# A nanobody against the helical face of lumazine synthase

The surface covered by this nanobody was largely helical. One helix presented a row of acidic side chains interspersed with small and nonpolar ones, and was flanked by a short piece of strand and by a second helical stretch rich in charged residues. The target was 6,7-dimethyl-8-ribityllumazine synthase from Candidatus Uhrbacteria, an enzyme of riboflavin biosynthesis.

Target sequence: MSIRVHLVAGYIHKDICETMIDAARSIEDQLDCRIDRVVWIPGSLEAPLAVKELIERDRPDAMVIFGIQEQGATKHGEVIAHQATSKLLDLQLQYRMPMAIAIIGPGATLEHAKEKAARTAQKALRAAVHMVKLTHDFGTEPLV

Starting nanobody: EVQLVESGGGLVQAGGSLRLSCVASGITISNHRMAWYRQPPGNERDWVATINKDTIMYADSVKGRFTVSRDNAKNTLYLQMNSLEPEDTATYYCWDSGSRIWGQGTLVTVSS

This is the structural model for those sequences.
Amino acid sequence: MSIRVHLVAGYIHKDICETMIDAARSIEDQLDCRIDRVVWIPGSLEAPLAVKELIERDRPDAMVIFGIQEQGATKHGEVIAHQATSKLLDLQLQYRMPMAIAIIGPGATLEHAKEKAARTAQKALRAAVHMVKLTHDFGTEPLV
Amino acid sequence: EVQLVESGGGLVQAGGSLRLSCVASGITISNHRMAWYRQPPGNERDWVATINKDTIMYADSVKGRFTVSRDNAKNTLYLQMNSLEPEDTATYYCWDSGSRIWGQGTLVTVSS
Repeated sequence: MSIRVHLVAGYIHKDICETMIDAARSIEDQLDCRIDRVVWIPGSLEAPLAVKELIERDRPDAMVIFGIQEQGATKHGEVIAHQATSKLLDLQLQYRMPMAIAIIGPGATLEHAKEKAARTAQKALRAAVHMVKLTHDFGTEPLV
Repeated sequence: EVQLVESGGGLVQAGGSLRLSCVASGITISNHRMAWYRQPPGNERDWVATINKDTIMYADSVKGRFTVSRDNAKNTLYLQMNSLEPEDTATYYCWDSGSRIWGQGTLVTVSS
């Protein structure tokens, strides 16, 4: 049975996040997983609520969160990335569900984000699937 | 039936060039988000490049050496590969996001 993954992606740089989604899907067969739901949100600060609502309505095996925190004139992007990541890690522990967080930035140029998008997305999906298998092993086999 | 057919692969010496083609049938690919991927022997499929409207993005490992283009009249996506290195050896696949269809792949072997 394939590992079910839900994906949450930010709208702000939709073209870049679409590249991230495509890249993640390109390795689904190799990882024996399926991204069976993609939910778009305005930005990274909305991710914790979206993730919580998705888990409580349709519990996947793992979550992947994509976002872009572009370099700006203020420290606003740094605060957003830090807070979103912190709350998503809390949700991962609360639900005991692997969540791979692939928010590029803070401080990324658009050129940097475009360059990194596909590799970052694939790395995140690999990490999420790895952790699903690892936590399953903890629950079904004694550790030696 | 939607099909993507890659061609243009082959054996080439390091430093050489190849041009890959991906011909689509059953769909019109103009303005579609499309991508090139490659699968080195014994490894997973890696992203190479994406074209979406006026945005073209490349993996770090190929930037400056590979160029993606599209000929809408011929319904064909191209990958021009220059300055080839042995690490570029792989089966190359094209991908169309709209149809979520892969081509069958074309093998590129770069010898040292």

All structures and binding outcomes here were computed, not measured. Residues are numbered sequentially along each chain, without an antibody numbering scheme. Each mutant was made from, and compared with, the best design so far, called the reference.

## CDR3 and CDR2 along the acidic helix

The Ser97Gly mutation in CDR3 was predicted to leave the nanobody better able to bind the target. Serine had only grazed the target's Asp22, and glycine did the same, while the binder's Met57 gained packing against the target's Ile16. The local contacts did not explain the gain, although removing a side chain may have let the loop settle more easily. This mutant became the reference.

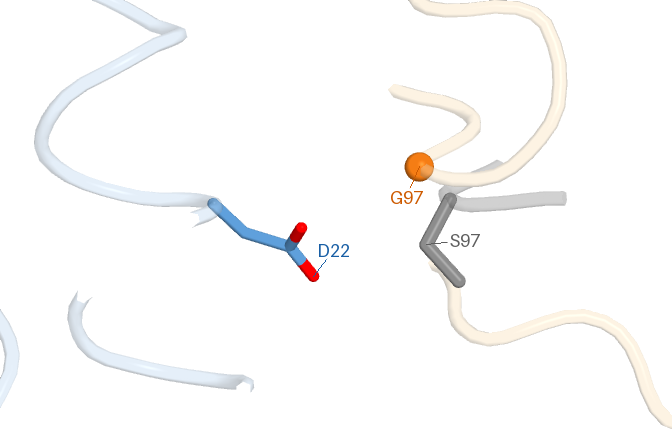
Ser97Gly beside target Asp22, with the old side chain in gray, the new one in orange and target residues in blue. Throughout, dashed lines are the polar contacts of just the one model drawn; the text counts only contacts that most of the models share.

After Thr55Leu in CDR2, computed binding was essentially unchanged. Threonine had made marginal contact with the target's Asp15, whereas leucine packed against both Asp15 and Lys114. The binder's Glu44 also gained packing on target Gln30, but its Met57 lost contact with target Ile16, so gains and losses may have cancelled. Thr55 was retained.

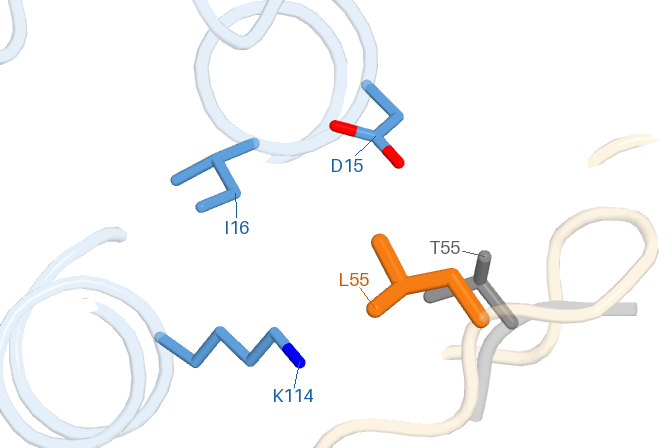
Thr55Leu with target Asp15, Ile16 and Lys114.

Introduced into CDR2, Met57Phe gave a predicted affinity that was severely compromised. Methionine had lain against the target's Asp15, Ile16, Thr19 and Lys114, and with phenylalanine no reliable binding pose emerged. A flexible, unbranched chain can bend to follow such an uneven surface, which a rigid ring probably could not do. The mutation was discarded.

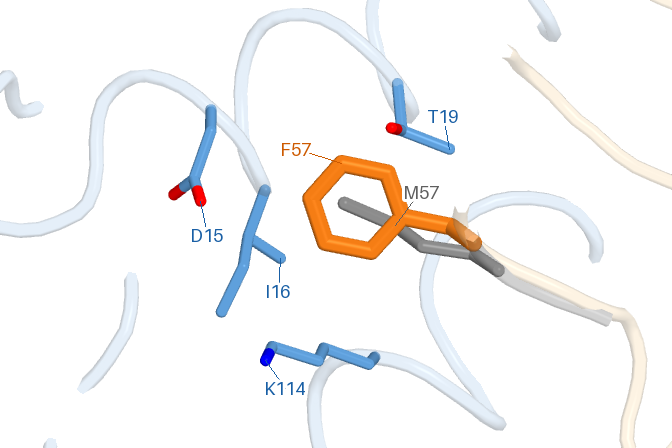
Met57Phe with target Asp15, Ile16, Thr19 and Lys114.

## The center of the helix and the neighboring patch

With Arg33Tyr in CDR1, the mutant was expected to bind far less well than the reference. Arginine had packed against the target's Glu18 and Asp22 and formed a salt bridge with the latter. The tyrosine mutant could not be placed on the target with confidence. Either the lost charge or the bulky ring could have been responsible, and Arg33 stayed in the reference.

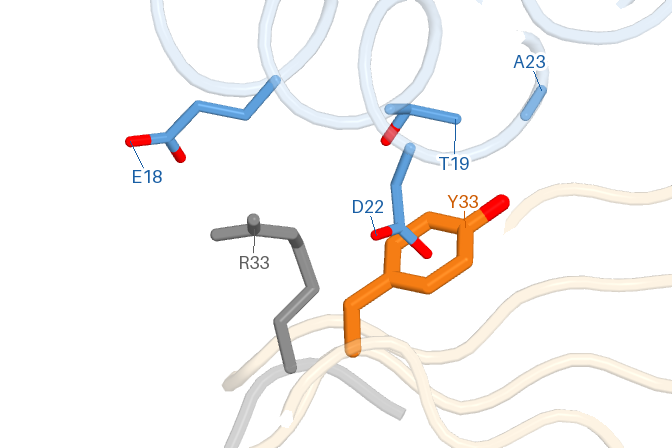
Arg33Tyr with target Glu18, Thr19, Asp22 and Ala23.

The CDR2 mutant Met57Asp was modelled as a much weaker binder and was set aside. No dependable pose replaced the one in which methionine covered the target's Ile16 and its neighbors. Aspartate is short and would have brought a negative charge close to the target's Asp15. Together with the phenylalanine result, this suggested that the site needed a side chain both nonpolar and pliable.

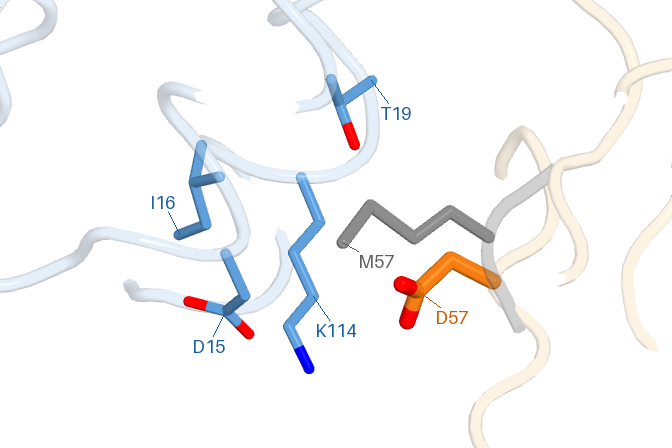
Met57Asp with target Asp15, Ile16, Thr19 and Lys114.

Two CDR1 mutations made together, Asn31Asp and Arg33Ile, were predicted to leave the nanobody far better able to bind. Position 31 made no lasting contact as either residue. Ile33 gave up the salt bridge but still packed against the target's Glu18 and Asp22. Elsewhere in the binder, Thr50 gained packing on target Thr19, and Trp95 hydrogen-bonded to target Asp22 and packed on Ser26. In exchange, the binder's Tyr37 lost its hydrogen bond to the backbone of target Ala23, Trp47 left target Thr19, and Arg100 stopped packing on target Arg25.

A compact side chain at position 33 may have let its neighbors seat differently on the helix, but this mutant alone could not apportion credit between the mutations. Both were carried into the new reference.

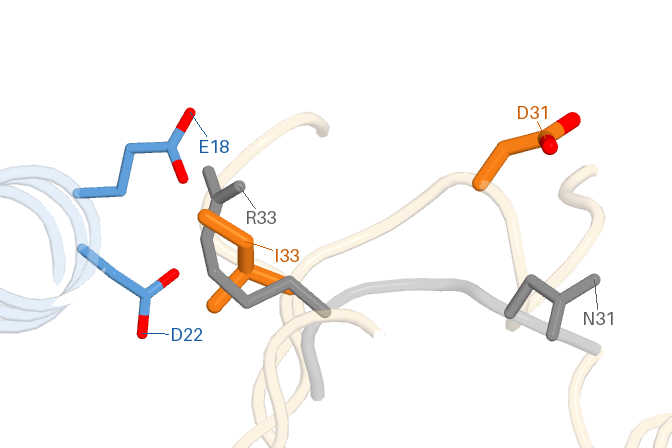
Arg33Ile and Asn31Asp with target Glu18 and Asp22.

## The loops on either side of the center

Following Gly97Asn in CDR3, predicted binding was sharply reduced. Glycine had lain just within reach of the target's Asp22 and Arg25, and the asparagine mutant had no trustworthy pose. Since glycine had also been preferred to serine, the loop probably had little room for a side chain here, or needed a backbone shape that glycine adopts most easily. Gly97 was kept.

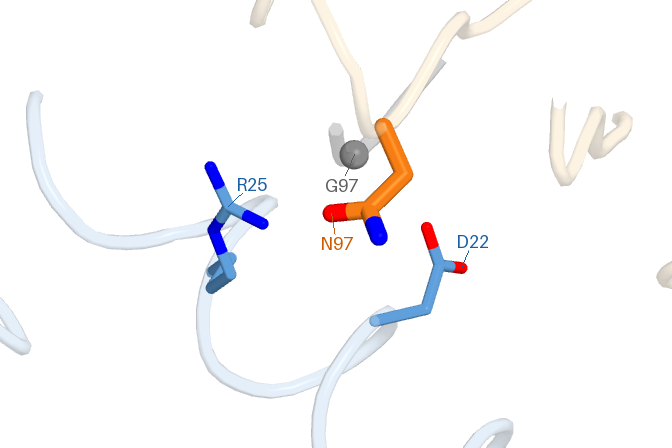
Gly97Asn with target Asp22 and Arg25.

Placed in CDR2, Thr55Arg gave a greatly diminished computed affinity. In the current reference, threonine packed against and hydrogen-bonded to the target's Asp15. Arginine instead packed on target Glu18 and Thr19 and formed salt bridges with Glu18 and Asp22, with the nanobody in a different pose. Those attractive charge pairs apparently did not make up for leaving the earlier arrangement, and the mutant was rejected.

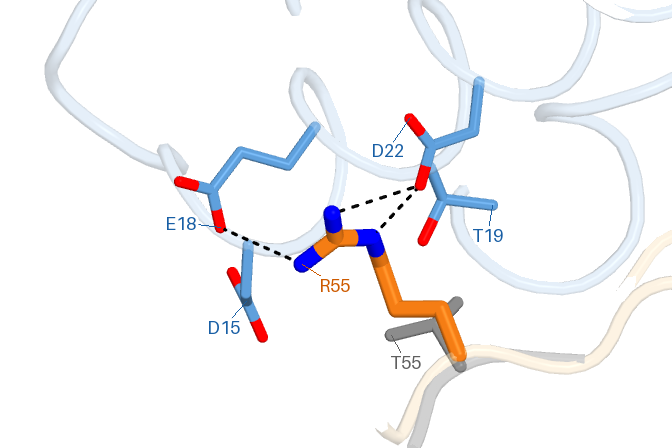
Thr55Arg with target Asp15, Glu18, Thr19 and Asp22, the old binder laid onto the new pose.

When Trp95Lys and Gly97Asp were combined in CDR3, the reference was predicted to remain by far the better binder. Tryptophan had hydrogen-bonded to the target's Asp22 and packed against Arg25 and Ser26, next to the light contacts of Gly97. The double mutant yielded no convincing complex. Lysine lacked the broad ring, and aspartate put a like charge near target Asp22, so either mutation could have done the damage. Neither was adopted.

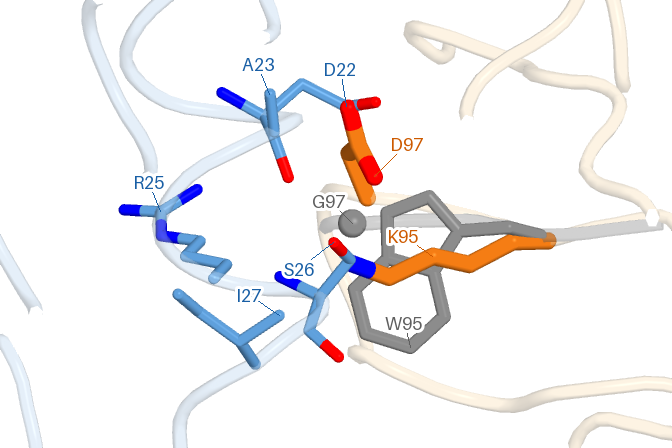
Trp95Lys and Gly97Asp with target Asp22, Ala23, Arg25, Ser26 and Ile27, the mutant laid onto the earlier design's pose.

The mutant carrying Ile33Asn in CDR1 and Arg100Ser in CDR3 was modelled as a far weaker binder. Ile33 had packed on the target's Glu18 and Asp22. Arg100 had formed a salt bridge with target Glu28 and packed on Arg34, despite the nearby positive charges of Arg25 and Arg34. With both replaced, the pose became uncertain. The loss of nonpolar packing could not be separated from the loss of the salt bridge, and the reference stood.

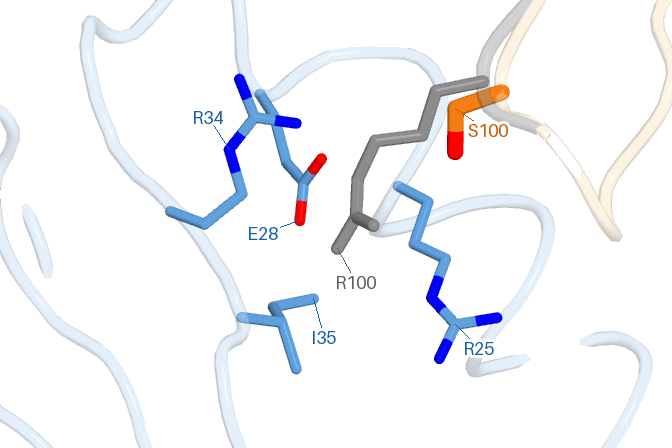
Arg100Ser with target Arg25, Glu28, Arg34 and Ile35, the mutant laid onto the earlier design's pose.

The CDR2 mutation Thr55Tyr was expected to leave the nanobody much less able to bind. It removed the threonine that hydrogen-bonded to the target's Asp15, and no credible pose was found. Leucine had been tolerated here in an earlier reference, so the size of tyrosine, like that of arginine, was a likelier problem than the lost bond alone. Threonine remained.

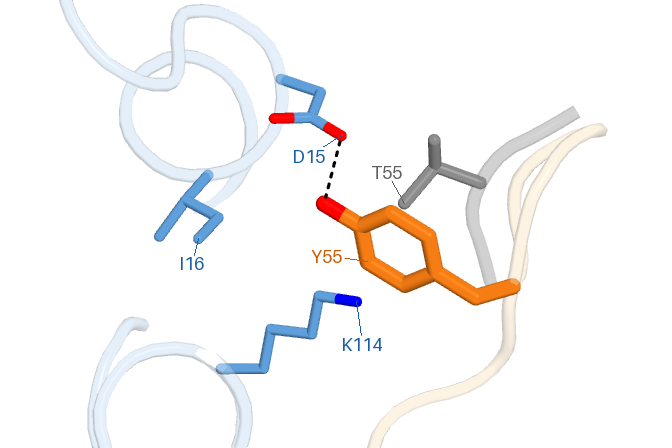
Thr55Tyr with target Asp15, Ile16 and Lys114.

After Gly98Lys in CDR3, computed binding was improved. Glycine had made no persistent contact, and lysine only brushed the target's Asp22. Other binder residues changed more: Glu44 gained a hydrogen bond to target Gln30, Asn52 gained one to the backbone of target Asp15, and Arg100 packed on target Arg25, although Met57 lost its packing on Asp15. A positive charge may have suited the acidic helix, but any benefit appeared largely indirect. This mutant became the reference.

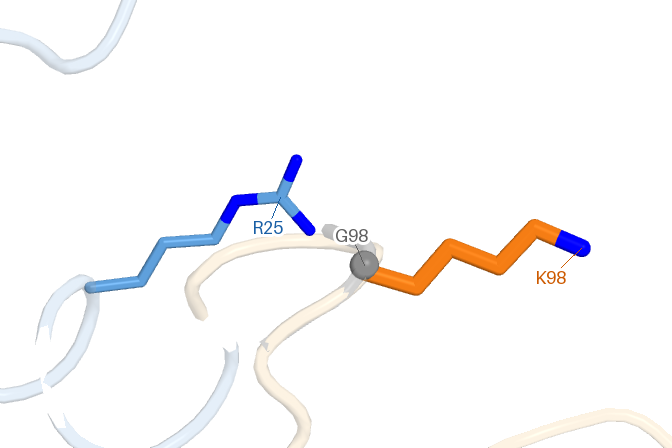
Gly98Lys with target Arg25.

## CDR1 and CDR2 over the acidic helix

Introduced into CDR2, Thr50Ile caused a large fall in predicted affinity. Threonine had packed against the target's Thr19, whereas the isoleucine mutant had no well-defined position on the target. Both residues are branched near the backbone, but isoleucine is larger and lacks the hydroxyl group, so it may have overfilled a close-fitting site. The mutation was dropped.

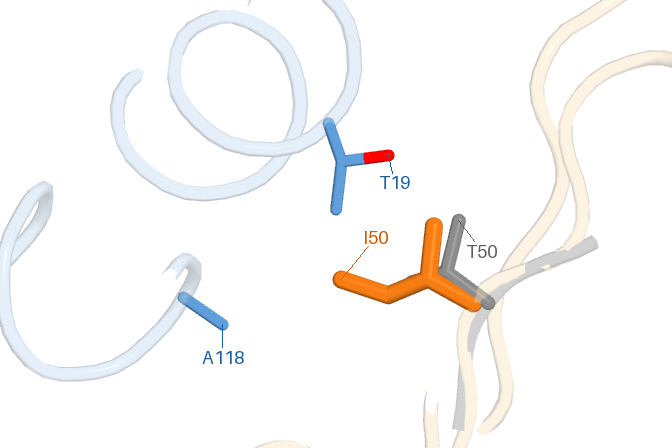
Thr50Ile with target Thr19 and Ala118, the mutant laid onto the earlier design's pose.

With Ala35Val in CDR1, the reference was expected to remain the better binder. Alanine and valine each made only glancing contact with the target's Asp22, and the binder's Tyr37 even gained a hydrogen bond to target Gln122. The contacts therefore did not account for the decline, though the added bulk may have disturbed neighboring binder side chains. Ala35 was kept.

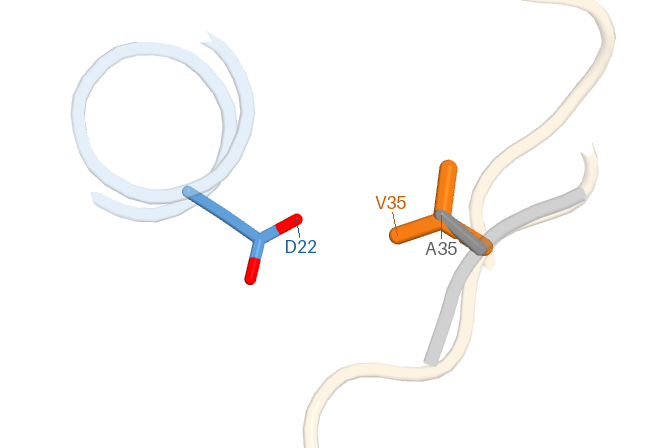
Ala35Val with target Asp22.

The CDR2 mutant Lys53Arg was predicted to be about as effective a binder as the reference. Both side chains formed a salt bridge with the target's Glu18, and the binder's Arg100 added some packing on target Glu28. Either long, positively charged residue seemed able to serve here. With no clear advantage to arginine, Lys53 stayed.

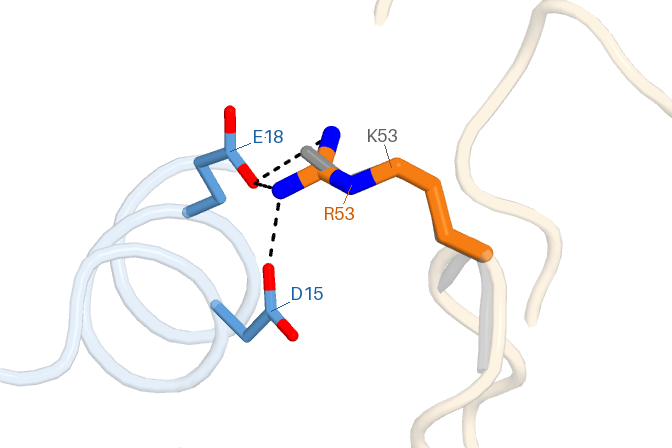
Lys53Arg with target Asp15 and Glu18.

Ile33Arg, which restored the original CDR1 residue while keeping Asp31, was predicted to leave the nanobody far less able to bind. Where isoleucine had packed on the target's Glu18 and Asp22, arginine formed salt bridges with both and packed on Glu18. The binder's Tyr37 traded its hydrogen bond to target Ser26 for packing and a backbone hydrogen bond at Ala23, and its Arg45 bonded to the backbone of target Ser26. Meanwhile, binder Thr50 lost target Thr19, and binder Glu44 lost its hydrogen bond to target Gln30.

This single mutation isolated position 33 and suggested that isoleucine had supplied much of the earlier double mutant's gain. The fit of the surrounding interface seemed to matter more than the salt bridges, and Ile33 was retained.

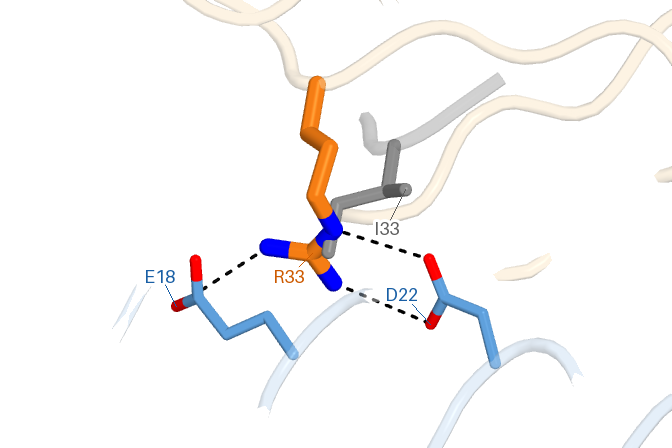
Ile33Arg with target Glu18 and Asp22.

After Asn52Asp in CDR2, modelled binding was greatly reduced. Asparagine had hydrogen-bonded to the backbone of the target's Asp15 and to Glu18, and the mutant gave no reliable pose. Aspartate has nearly the same shape, but it lacks the amide's hydrogen-bond donor and would probably be repelled by these acidic residues. Asn52 was kept.

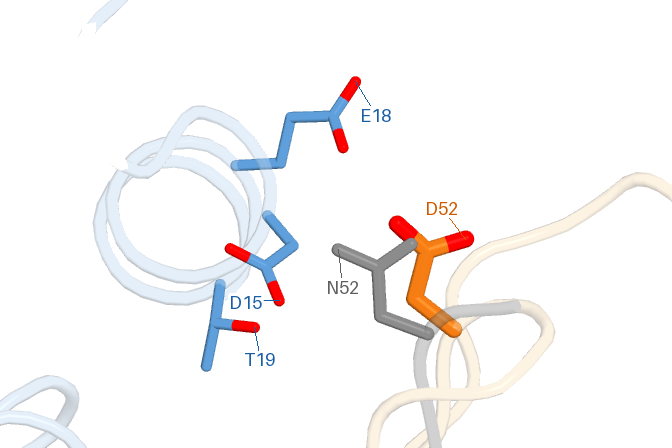
Asn52Asp with target Asp15, Glu18 and Thr19, the mutant laid onto the earlier design's pose.

## The complete interface

The best design overall carried Asn31Asp, Arg33Ile, Ser97Gly and Gly98Lys. It had a confidently modelled interface and was predicted to bind far better than the starting nanobody.

Final nanobody: EVQLVESGGGLVQAGGSLRLSCVASGITISDHIMAWYRQPPGNERDWVATINKDTIMYADSVKGRFTVSRDNAKNTLYLQMNSLEPEDTATYYCWDGKSRIWGQGTLVTVSS

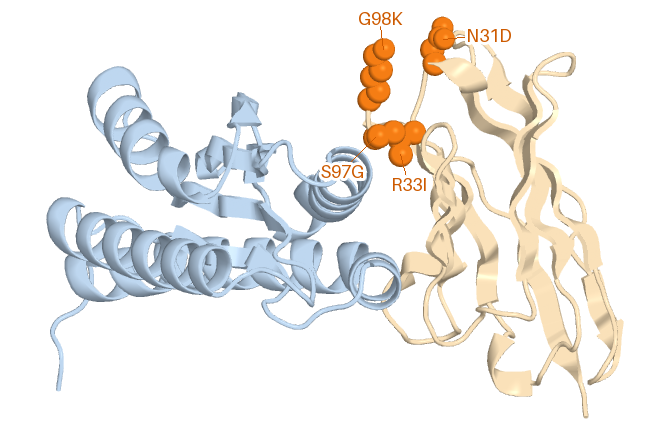
The whole final complex, with the target in pale blue, the binder in pale orange and the side chains that differ from the start as orange spheres.

On the target's acidic helix, the predictions favored close fit over additional salt bridges. The binder did best with compact, nonpolar Ile33 against target Glu18 and Asp22, small Thr50 against target Thr19, and flexible Met57 across target Ile16, Thr19 and Lys114. Around target Asp15 and Glu18, the preferred binder residues were a neutral hydrogen-bond donor at 52, lysine or arginine at 53, and a modestly sized side chain at 55.

In CDR3, the predictions favored Gly97, whose backbone hydrogen-bonded to target Asp22 in the final model, with lysine beside it at 98. The binder's Trp95 lay against target Asp22, Arg25 and Ser26, and its Arg100 paired with target Glu28, although neither was tested alone. Framework contacts, never mutated, completed the interface: binder Tyr37 and Trp102 on target Ser26, Trp47 on target Ala118, Glu44 with target Gln30 and Arg126, and Lys63 with target Glu111 and Glu115.

The predictions disfavored aromatic rings at binder positions 33, 55 and 57, arginine at 33 or 55, aspartate at 52 or 57, and extra bulk at 35, 50 or 97.